# A minibinder at the surface of alpha-galactosidase

The target, from an ecdysozoan alpha-galactosidase: MAKDGYKDVGYEYIHIDDCWMSMQRDRAGRLTANATRFPHGIKWLADYVHNLGLKFAIYEDYGTKTCGGYPGSLGHLQTDANTFAQWDVDYLKLDGCYAEESEMPKGYPEMERDLNATGRPIVYACSWPAYLISEQDKSIMEINFINY

The starting 63-residue minibinder: QTIYIYDDDGELTKLLSQADDEGDTAETTYYYDDDGNYHIRIVFYDANGDEFLELEAVLRRPN

Folding the sequences together gives this model.
Amino acid sequence: MAKDGYKDVGYEYIHIDDCWMSMQRDRAGRLTANATRFPHGIKWLADYVHNLGLKFAIYEDYGTKTCGGYPGSLGHLQTDANTFAQWDVDYLKLDGCYAEESEMPKGYPEMERDLNATGRPIVYACSWPAYLISEQDKSIMEINFINY
Amino acid sequence: QTIYIYDDDGELTKLLSQADDEGDTAETTYYYDDDGNYHIRIVFYDANGDEFLELEAVLRRPN
Repeated sequence: MAKDGYKDVGYEYIHIDDCWMSMQRDRAGRLTANATRFPHGIKWLADYVHNLGLKFAIYEDYGTKTCGGYPGSLGHLQTDANTFAQWDVDYLKLDGCYAEESEMPKGYPEMERDLNATGRPIVYACSWPAYLISEQDKSIMEINFINY
Repeated sequence: QTIYIYDDDGELTKLLSQADDEGDTAETTYYYDDDGNYHIRIVFYDANGDEFLELEAVLRRPN
């Protein structure tokens, strides 16, 4: 059996970052994974990671596209929150490429509400804090690490 | 069937496992980088031995 050291050192998340999804959503508007890199889909991977005693983190972007040019979540926030919950995701990083900065004060809190509405505890890390854009980005990064 | 590999100090360094019933396998590696951060790296291979996915978890040292 694996050593208890996994639990003791506090490592927590396997992250998939930008460019995991395919260029097209399905007919219901849901994100889908690149089938070459994720031939078993995301739910299967989340289950695999969970069986190792780790948590699973996923990336998306608030805007129309991710920073890598893949589908973003704008116009799909609730759908995407539900998708991540159905996949048993534990952590969402929401980036801010291809988004109007003036819309972020509405969009980032909406994603938080949509994630909470799923009933699954999903840690939410966003690139824009609700109150400040500049000096406090560092504080938000530290808060995310502390919550580990 | 999971194979556990330990270093001379008794620390786990690698797991070799079947990922599914169709011949996919996984190699999980545990190591510290030069900055002291702990890494867990998982590489998945298909039945032909070709890599199709690589994932990594990294723990930063607390502030």

The target site includes a helix bearing Trp44, Leu45, Tyr48 and Leu52, a strand from Glu12 to Ile16, and a loop from Thr36 to His40. Every structure and binding change here is computed, and none is measured. Each candidate is compared with the baseline, the best design so far. That is initially the starting design, which has no reliably predicted placement on the target.

## The binder's fifth strand and loops

The candidate p.Glu11Arg + p.Phe52Leu + p.Glu56Leu is computed to be unfavorable. Neither it nor the baseline docks convincingly, so contacts cannot explain the difference.

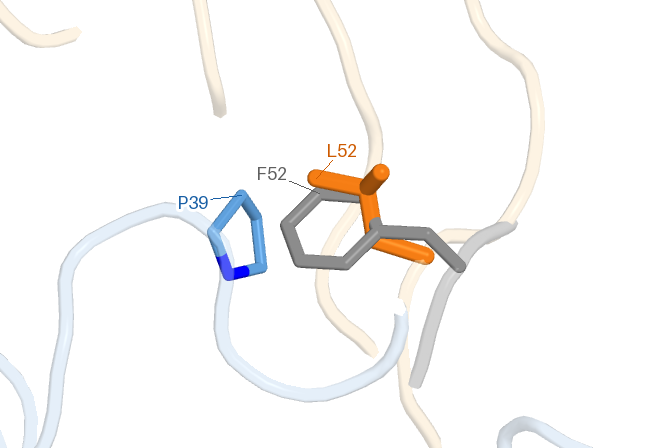
Binder p.Phe52Leu near target Pro39, the old binder overlaid on the new pose, with the old side chain gray, the new orange and the target blue. Throughout, dashed lines are the polar contacts of just the one model drawn; the text follows the consensus of the predictions, so the two can differ.

With p.Ala19Val + p.Ala57Ser, predicted affinity increases greatly, and this becomes the baseline. A defined pose emerges: Val19 rests against target Trp44 and Tyr48, while Ser57 hydrogen-bonds to the backbone of target Tyr13. A larger nonpolar group and a new hydroxyl plausibly anchor separate parts of the site, though their shares are unknown.

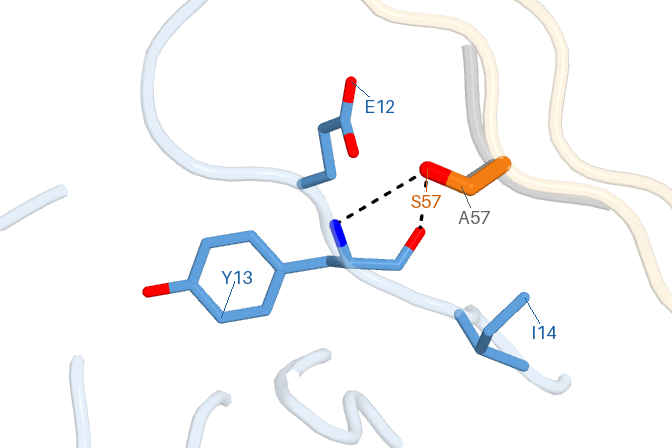
Binder p.Ala57Ser beside target Glu12, Tyr13 and Ile14.

## Around the target's His40 loop

Next, p.Val19Pro + p.Phe52Tyr is predicted to diminish binding. Both positions keep their target partners, Trp44 and Tyr48 for residue 19 and Pro39 for residue 52. Binder Ser17 gains a hydrogen bond to target Tyr48 as Asp24 loses one to target His40, a trade that leaves the decline unexplained.

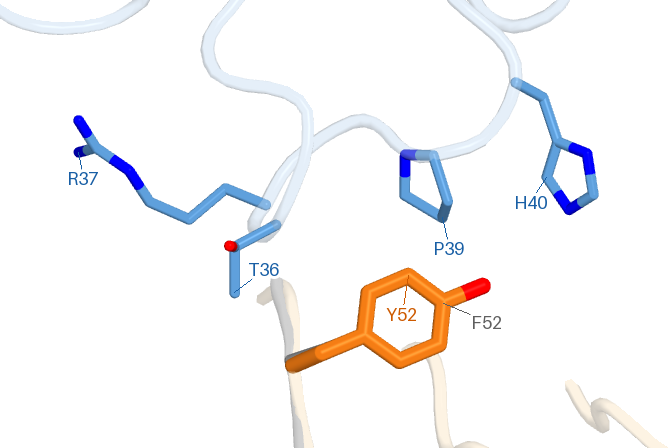
Binder p.Phe52Tyr with target Thr36, Arg37, Pro39 and His40.

The combination p.Asp24Asn + p.Tyr38Arg + p.Leu53Ala is predicted to be strongly deleterious. The binder shifts, and Arg38 exchanges packing against target Tyr6 and Glu12 for a salt bridge to that glutamate. Asn24 lacks the hydrogen bond to target His40, and Ala53 scarcely reaches target Phe38, which leucine covered. These losses appear to outweigh the charge pairing.

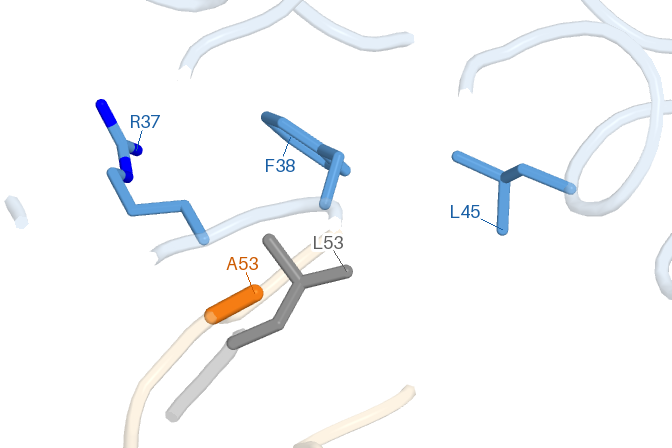
Binder p.Leu53Ala near target Arg37, Phe38 and Leu45.

Predicted affinity decreases sharply with p.Tyr38Pro + p.Phe44Tyr + p.Phe52Ala. No dependable pose survives. In the baseline, these aromatics meet the target at Tyr6 and Glu12, the helix, and Pro39, respectively. Proline may disrupt its strand, tyrosine may bury a hydroxyl, and alanine removes a ring, so any could contribute.

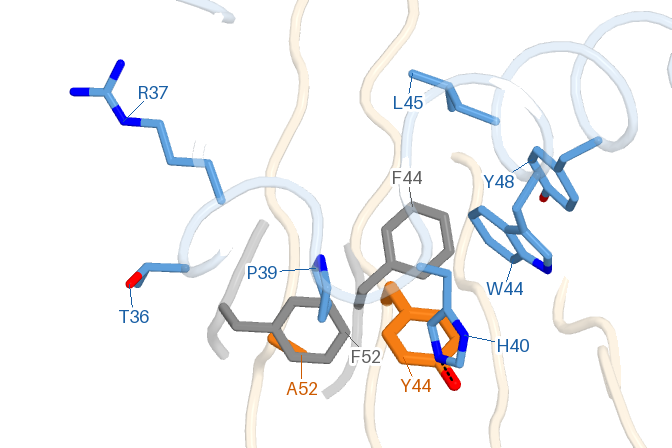
Binder p.Phe44Tyr + p.Phe52Ala with target residues including Pro39, Trp44, Leu45 and Tyr48.

## Between the target's strand and helix

For p.Glu11Val + p.Ser57Leu, the computed effect is highly unfavorable, and the binder loses its defined placement. Glu11 has no persistent partner, so suspicion falls on Leu57, whose bulkier side chain cannot hydrogen-bond to the backbone of target Tyr13.

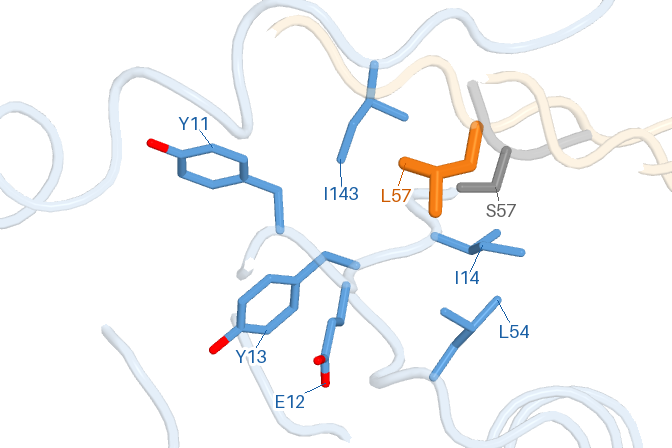
Binder p.Ser57Leu among target residues including Glu12, Tyr13 and Ile14.

The pair p.Glu11Arg + p.Leu55Val is predicted to be deleterious. Residue 11 remains unengaged. Leu55 spans target Ile14 and Leu45, whereas valine reaches only Ile14. The pose moves and binder Ile42 meets target Tyr48, apparently without compensating for the shorter bridge.

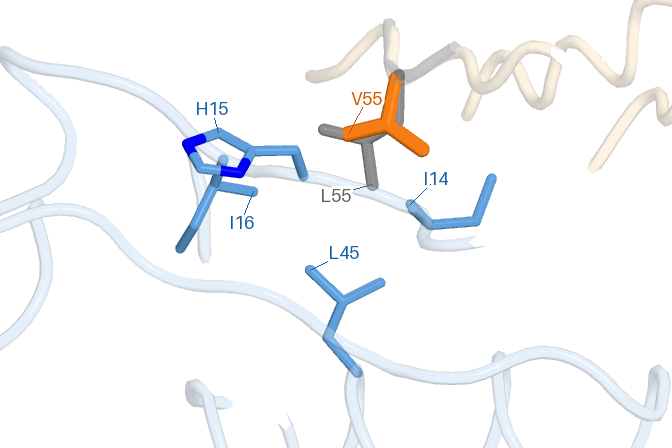
Binder p.Leu55Val with target Ile14, His15, Ile16 and Leu45.

The pair p.Thr28Val + p.Phe52Tyr is predicted to boost binding, and both replacements enter the baseline. Thr28 only grazes target Leu52, but valine, with a methyl replacing the hydroxyl, settles against it. Tyr52 lies against target Arg37 as well as Pro39. Binder Ile42 takes over from Val19 at target Tyr48, and Asp24 loses its hydrogen bond to target His40. Since Tyr52 also appears in an unfavorable candidate, Val28 or the pairing may be responsible.

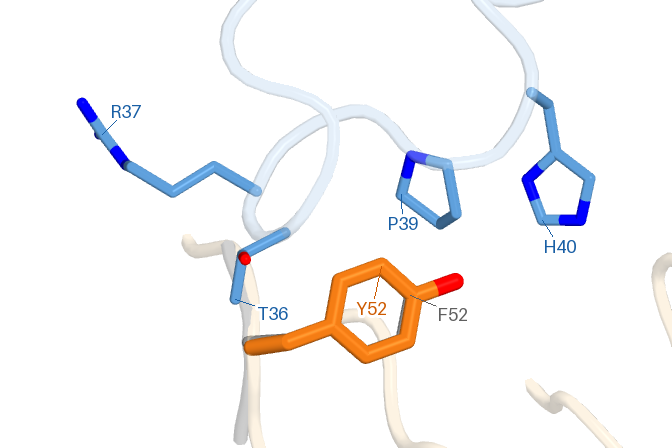
Binder p.Phe52Tyr beside target Thr36, Arg37, Pro39 and His40.

## Target Glu12 and the rim of the site

The candidate p.Asp20Glu + p.Leu59Arg is predicted to be neutral, so the baseline stands. Glu20 still touches target His40 but hydrogen-bonds to target Trp44 instead. Arg59 forms a salt bridge with target Glu12 while giving up leucine's packing against target Tyr6 and Val9. Gains and losses seem to cancel.

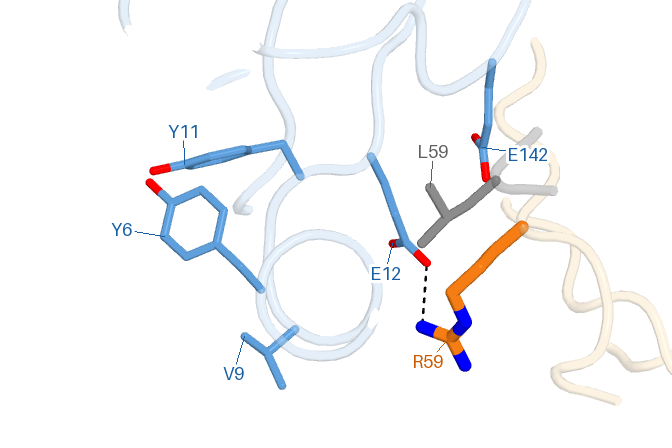
Binder p.Leu59Arg near target residues including Tyr6, Val9 and Glu12.

Predicted affinity is essentially unchanged by p.Leu15Ile + p.Leu16Tyr + p.Leu59His, which is not kept. Residue 15 still just brushes target Leu52, and residue 16 has no lasting partner. His59 retains packing against target Glu12 but not Tyr6 or Val9, suggesting that those nonpolar contacts are dispensable.

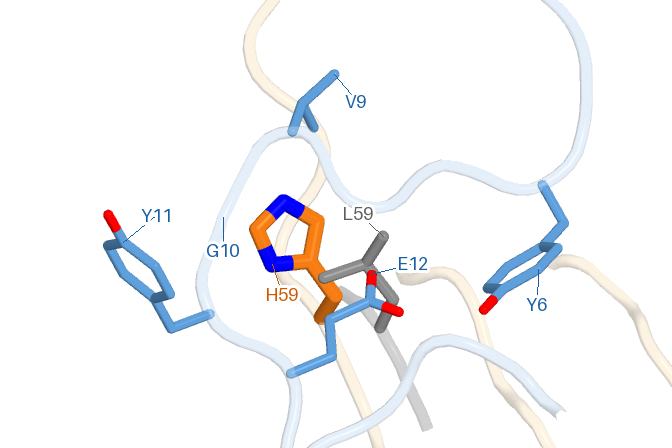
Binder p.Leu59His with target Tyr6, Val9, Gly10, Tyr11 and Glu12.

Introducing p.Ser17Tyr + p.Tyr32His is predicted to diminish binding severely, leaving no credible pose. Ser17 and Tyr32 only skim target Tyr48 and Tyr6, respectively, so lost contacts explain little. Crowding at position 17 or a disturbed binder sheet is possible.

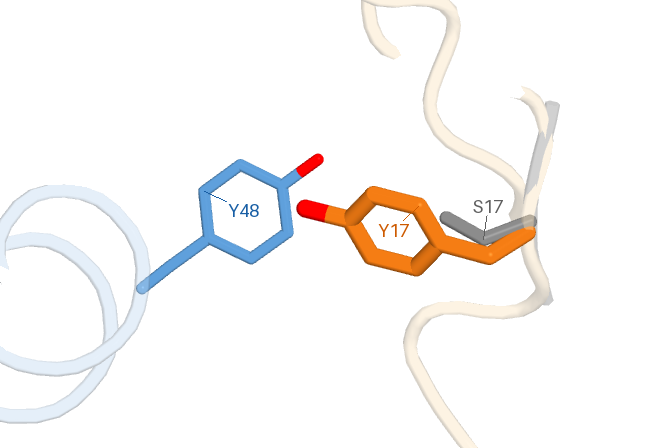
Binder p.Ser17Tyr near target Tyr48, with the candidate overlaid on the earlier pose.

With p.Glu11Arg + p.Leu59His + p.Arg61Lys, predicted affinity increases, and all three are carried forward. Neither Arg11 nor Lys61 engages the target steadily. His59 gives up target Tyr6 and Val9 but hydrogen-bonds to Glu12. As the pose shifts, Ser57's bond to target Tyr13 gives way to a backbone-to-backbone bond from Val58, while binder Arg60 lies against Tyr13 and hydrogen-bonds to target His15. His59 also occurs in a neutral candidate, so the benefit probably involves this wider rearrangement.

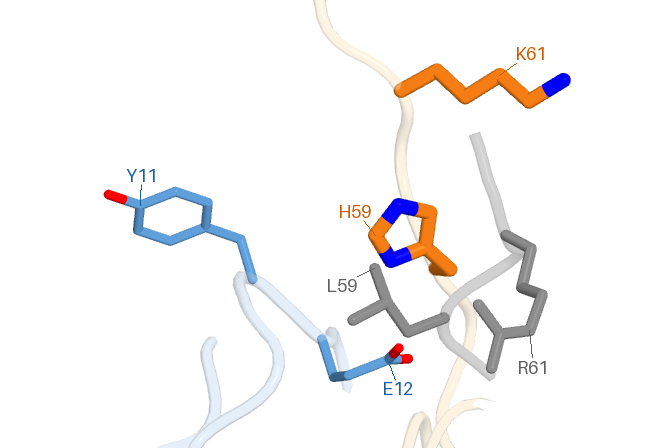
Binder p.Leu59His + p.Arg61Lys near target Tyr11 and Glu12, with the old binder overlaid on the new pose.

## The face of the target helix

The candidate p.Arg11Leu + p.Ile42Trp is computed to be very unfavorable and cannot be placed reliably. Arg11 has no steady contact to lose, but Ile42 fits among target Ile14, Tyr48 and Leu52, where tryptophan is probably too large.

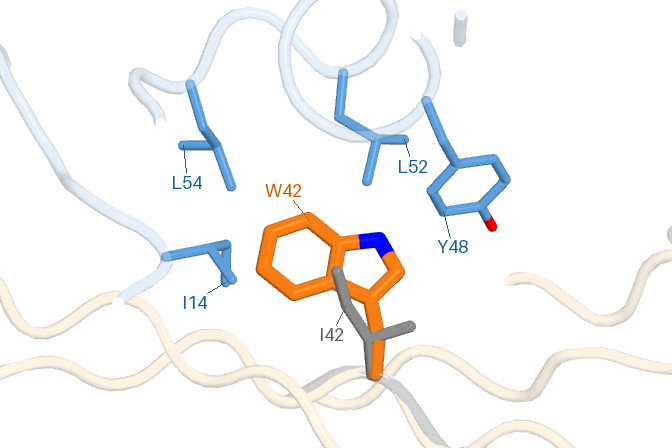
Binder p.Ile42Trp among target Ile14, Tyr48, Leu52 and Leu54, overlaid on the earlier pose.

A large decrease in predicted affinity follows p.Ala26Leu + p.Phe44Ala. Phe44 covers target Trp44, Leu45 and Tyr48, whereas alanine holds none of them, and binder Ile42 also loses the helix. Leu26 reaches target Trp44 and Tyr48 better than alanine does, but seemingly cannot substitute for the ring.

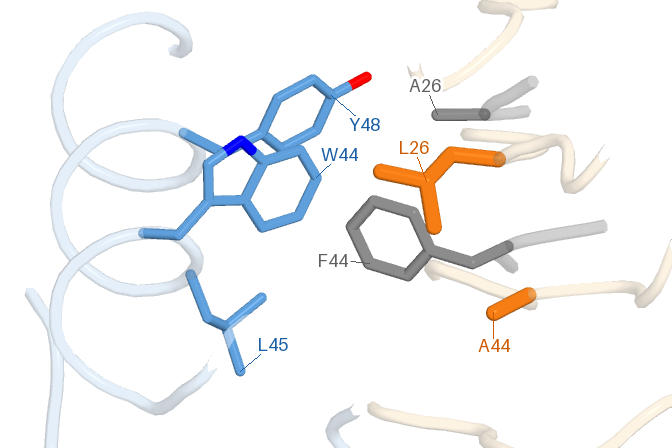
Binder p.Ala26Leu + p.Phe44Ala facing target Trp44, Leu45 and Tyr48.

Making p.Arg11Thr + p.Leu15Gln is predicted to be deleterious. Local contacts offer no explanation: residue 11 stays free, and residue 15 still grazes target Leu52. However, the binder shifts, restoring Ser57's bond to target Tyr13 while Val58 loses its backbone bond and Arg60 leaves target Tyr13 and His15. That reversal suggests the baseline's loop arrangement matters.

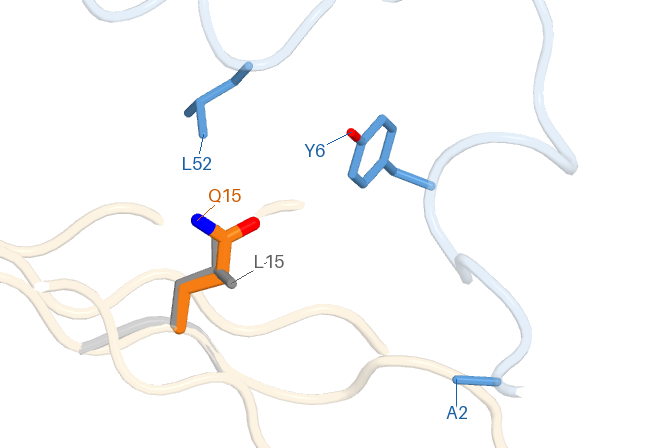
Binder p.Leu15Gln with target Ala2, Tyr6 and Leu52.

For p.Tyr4Phe + p.Phe44Leu, predicted affinity decreases. Residue 4 makes no stable target contact either way. Leu44 keeps target Trp44 but misses Leu45 and Tyr48, implying that hydrophobicity without the ring's breadth is insufficient.

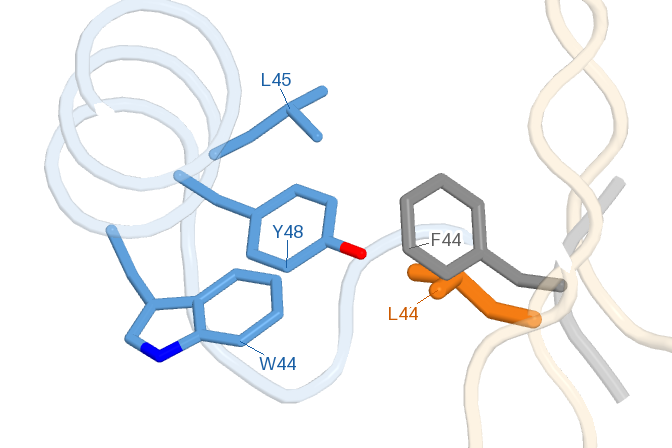
Binder p.Phe44Leu beside target Trp44, Leu45 and Tyr48.

The pair p.Ala26Ile + p.Phe44Thr is computed to be strongly unfavorable, with no trustworthy pose. Small, polar threonine probably cannot reproduce phenylalanine's coverage of the helix, and enlarging Ala26, which only brushes target Tyr48, brings no rescue.

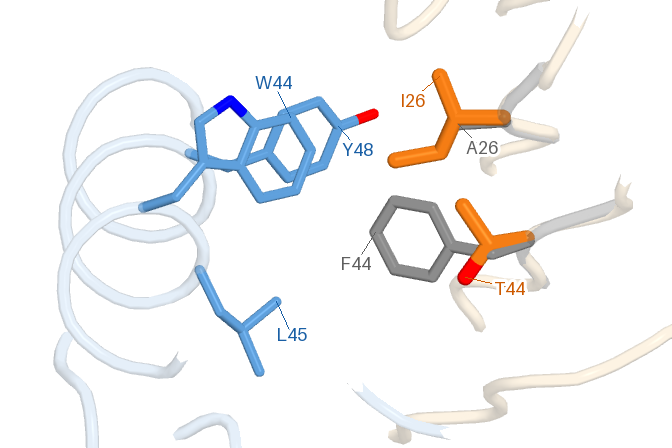
Binder p.Ala26Ile + p.Phe44Thr near target Trp44, Leu45 and Tyr48, overlaid on the earlier pose.

## The whole interface

The best design carries p.Glu11Arg + p.Ala19Val + p.Thr28Val + p.Phe52Tyr + p.Ala57Ser + p.Leu59His + p.Arg61Lys. Its interface is confidently modelled, and its predicted affinity is far above the starting design's.

Its sequence: QTIYIYDDDGRLTKLLSQVDDEGDTAEVTYYYDDDGNYHIRIVFYDANGDEYLELESVHRKPN

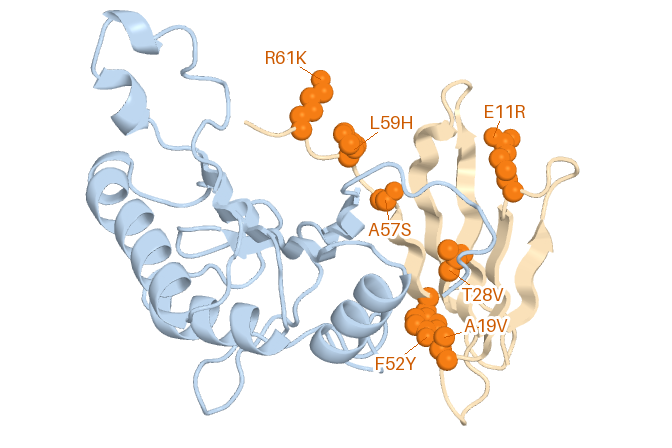
The final complex, with the target pale blue, the binder pale orange and side chains that differ from the start as orange spheres.

The predictions favor a closely fitted nonpolar surface against the target's helix and Ile14: phenylalanine at binder position 44, isoleucine at 42, leucine at 55, and valines at 19 and 28. Alongside, binder Ile40 meets target Leu54, while Leu53, Tyr52, Asp20 and Asp24 cover the target loop from Arg37 to His40.

Along the target strand, they favor small, polar Ser57 and hydrogen bonds from the Val58 backbone, His59 and Arg60 to target Tyr13, Glu12 and His15, respectively. Candidates with a salt bridge to target Glu12 show no net predicted gain.

The predictions argue against replacing binder Phe44, shortening Leu53 or Leu55, adding bulk at 17, 42 or 57, and placing proline in a strand. Because every candidate combines replacements, each of these preferences remains an inference.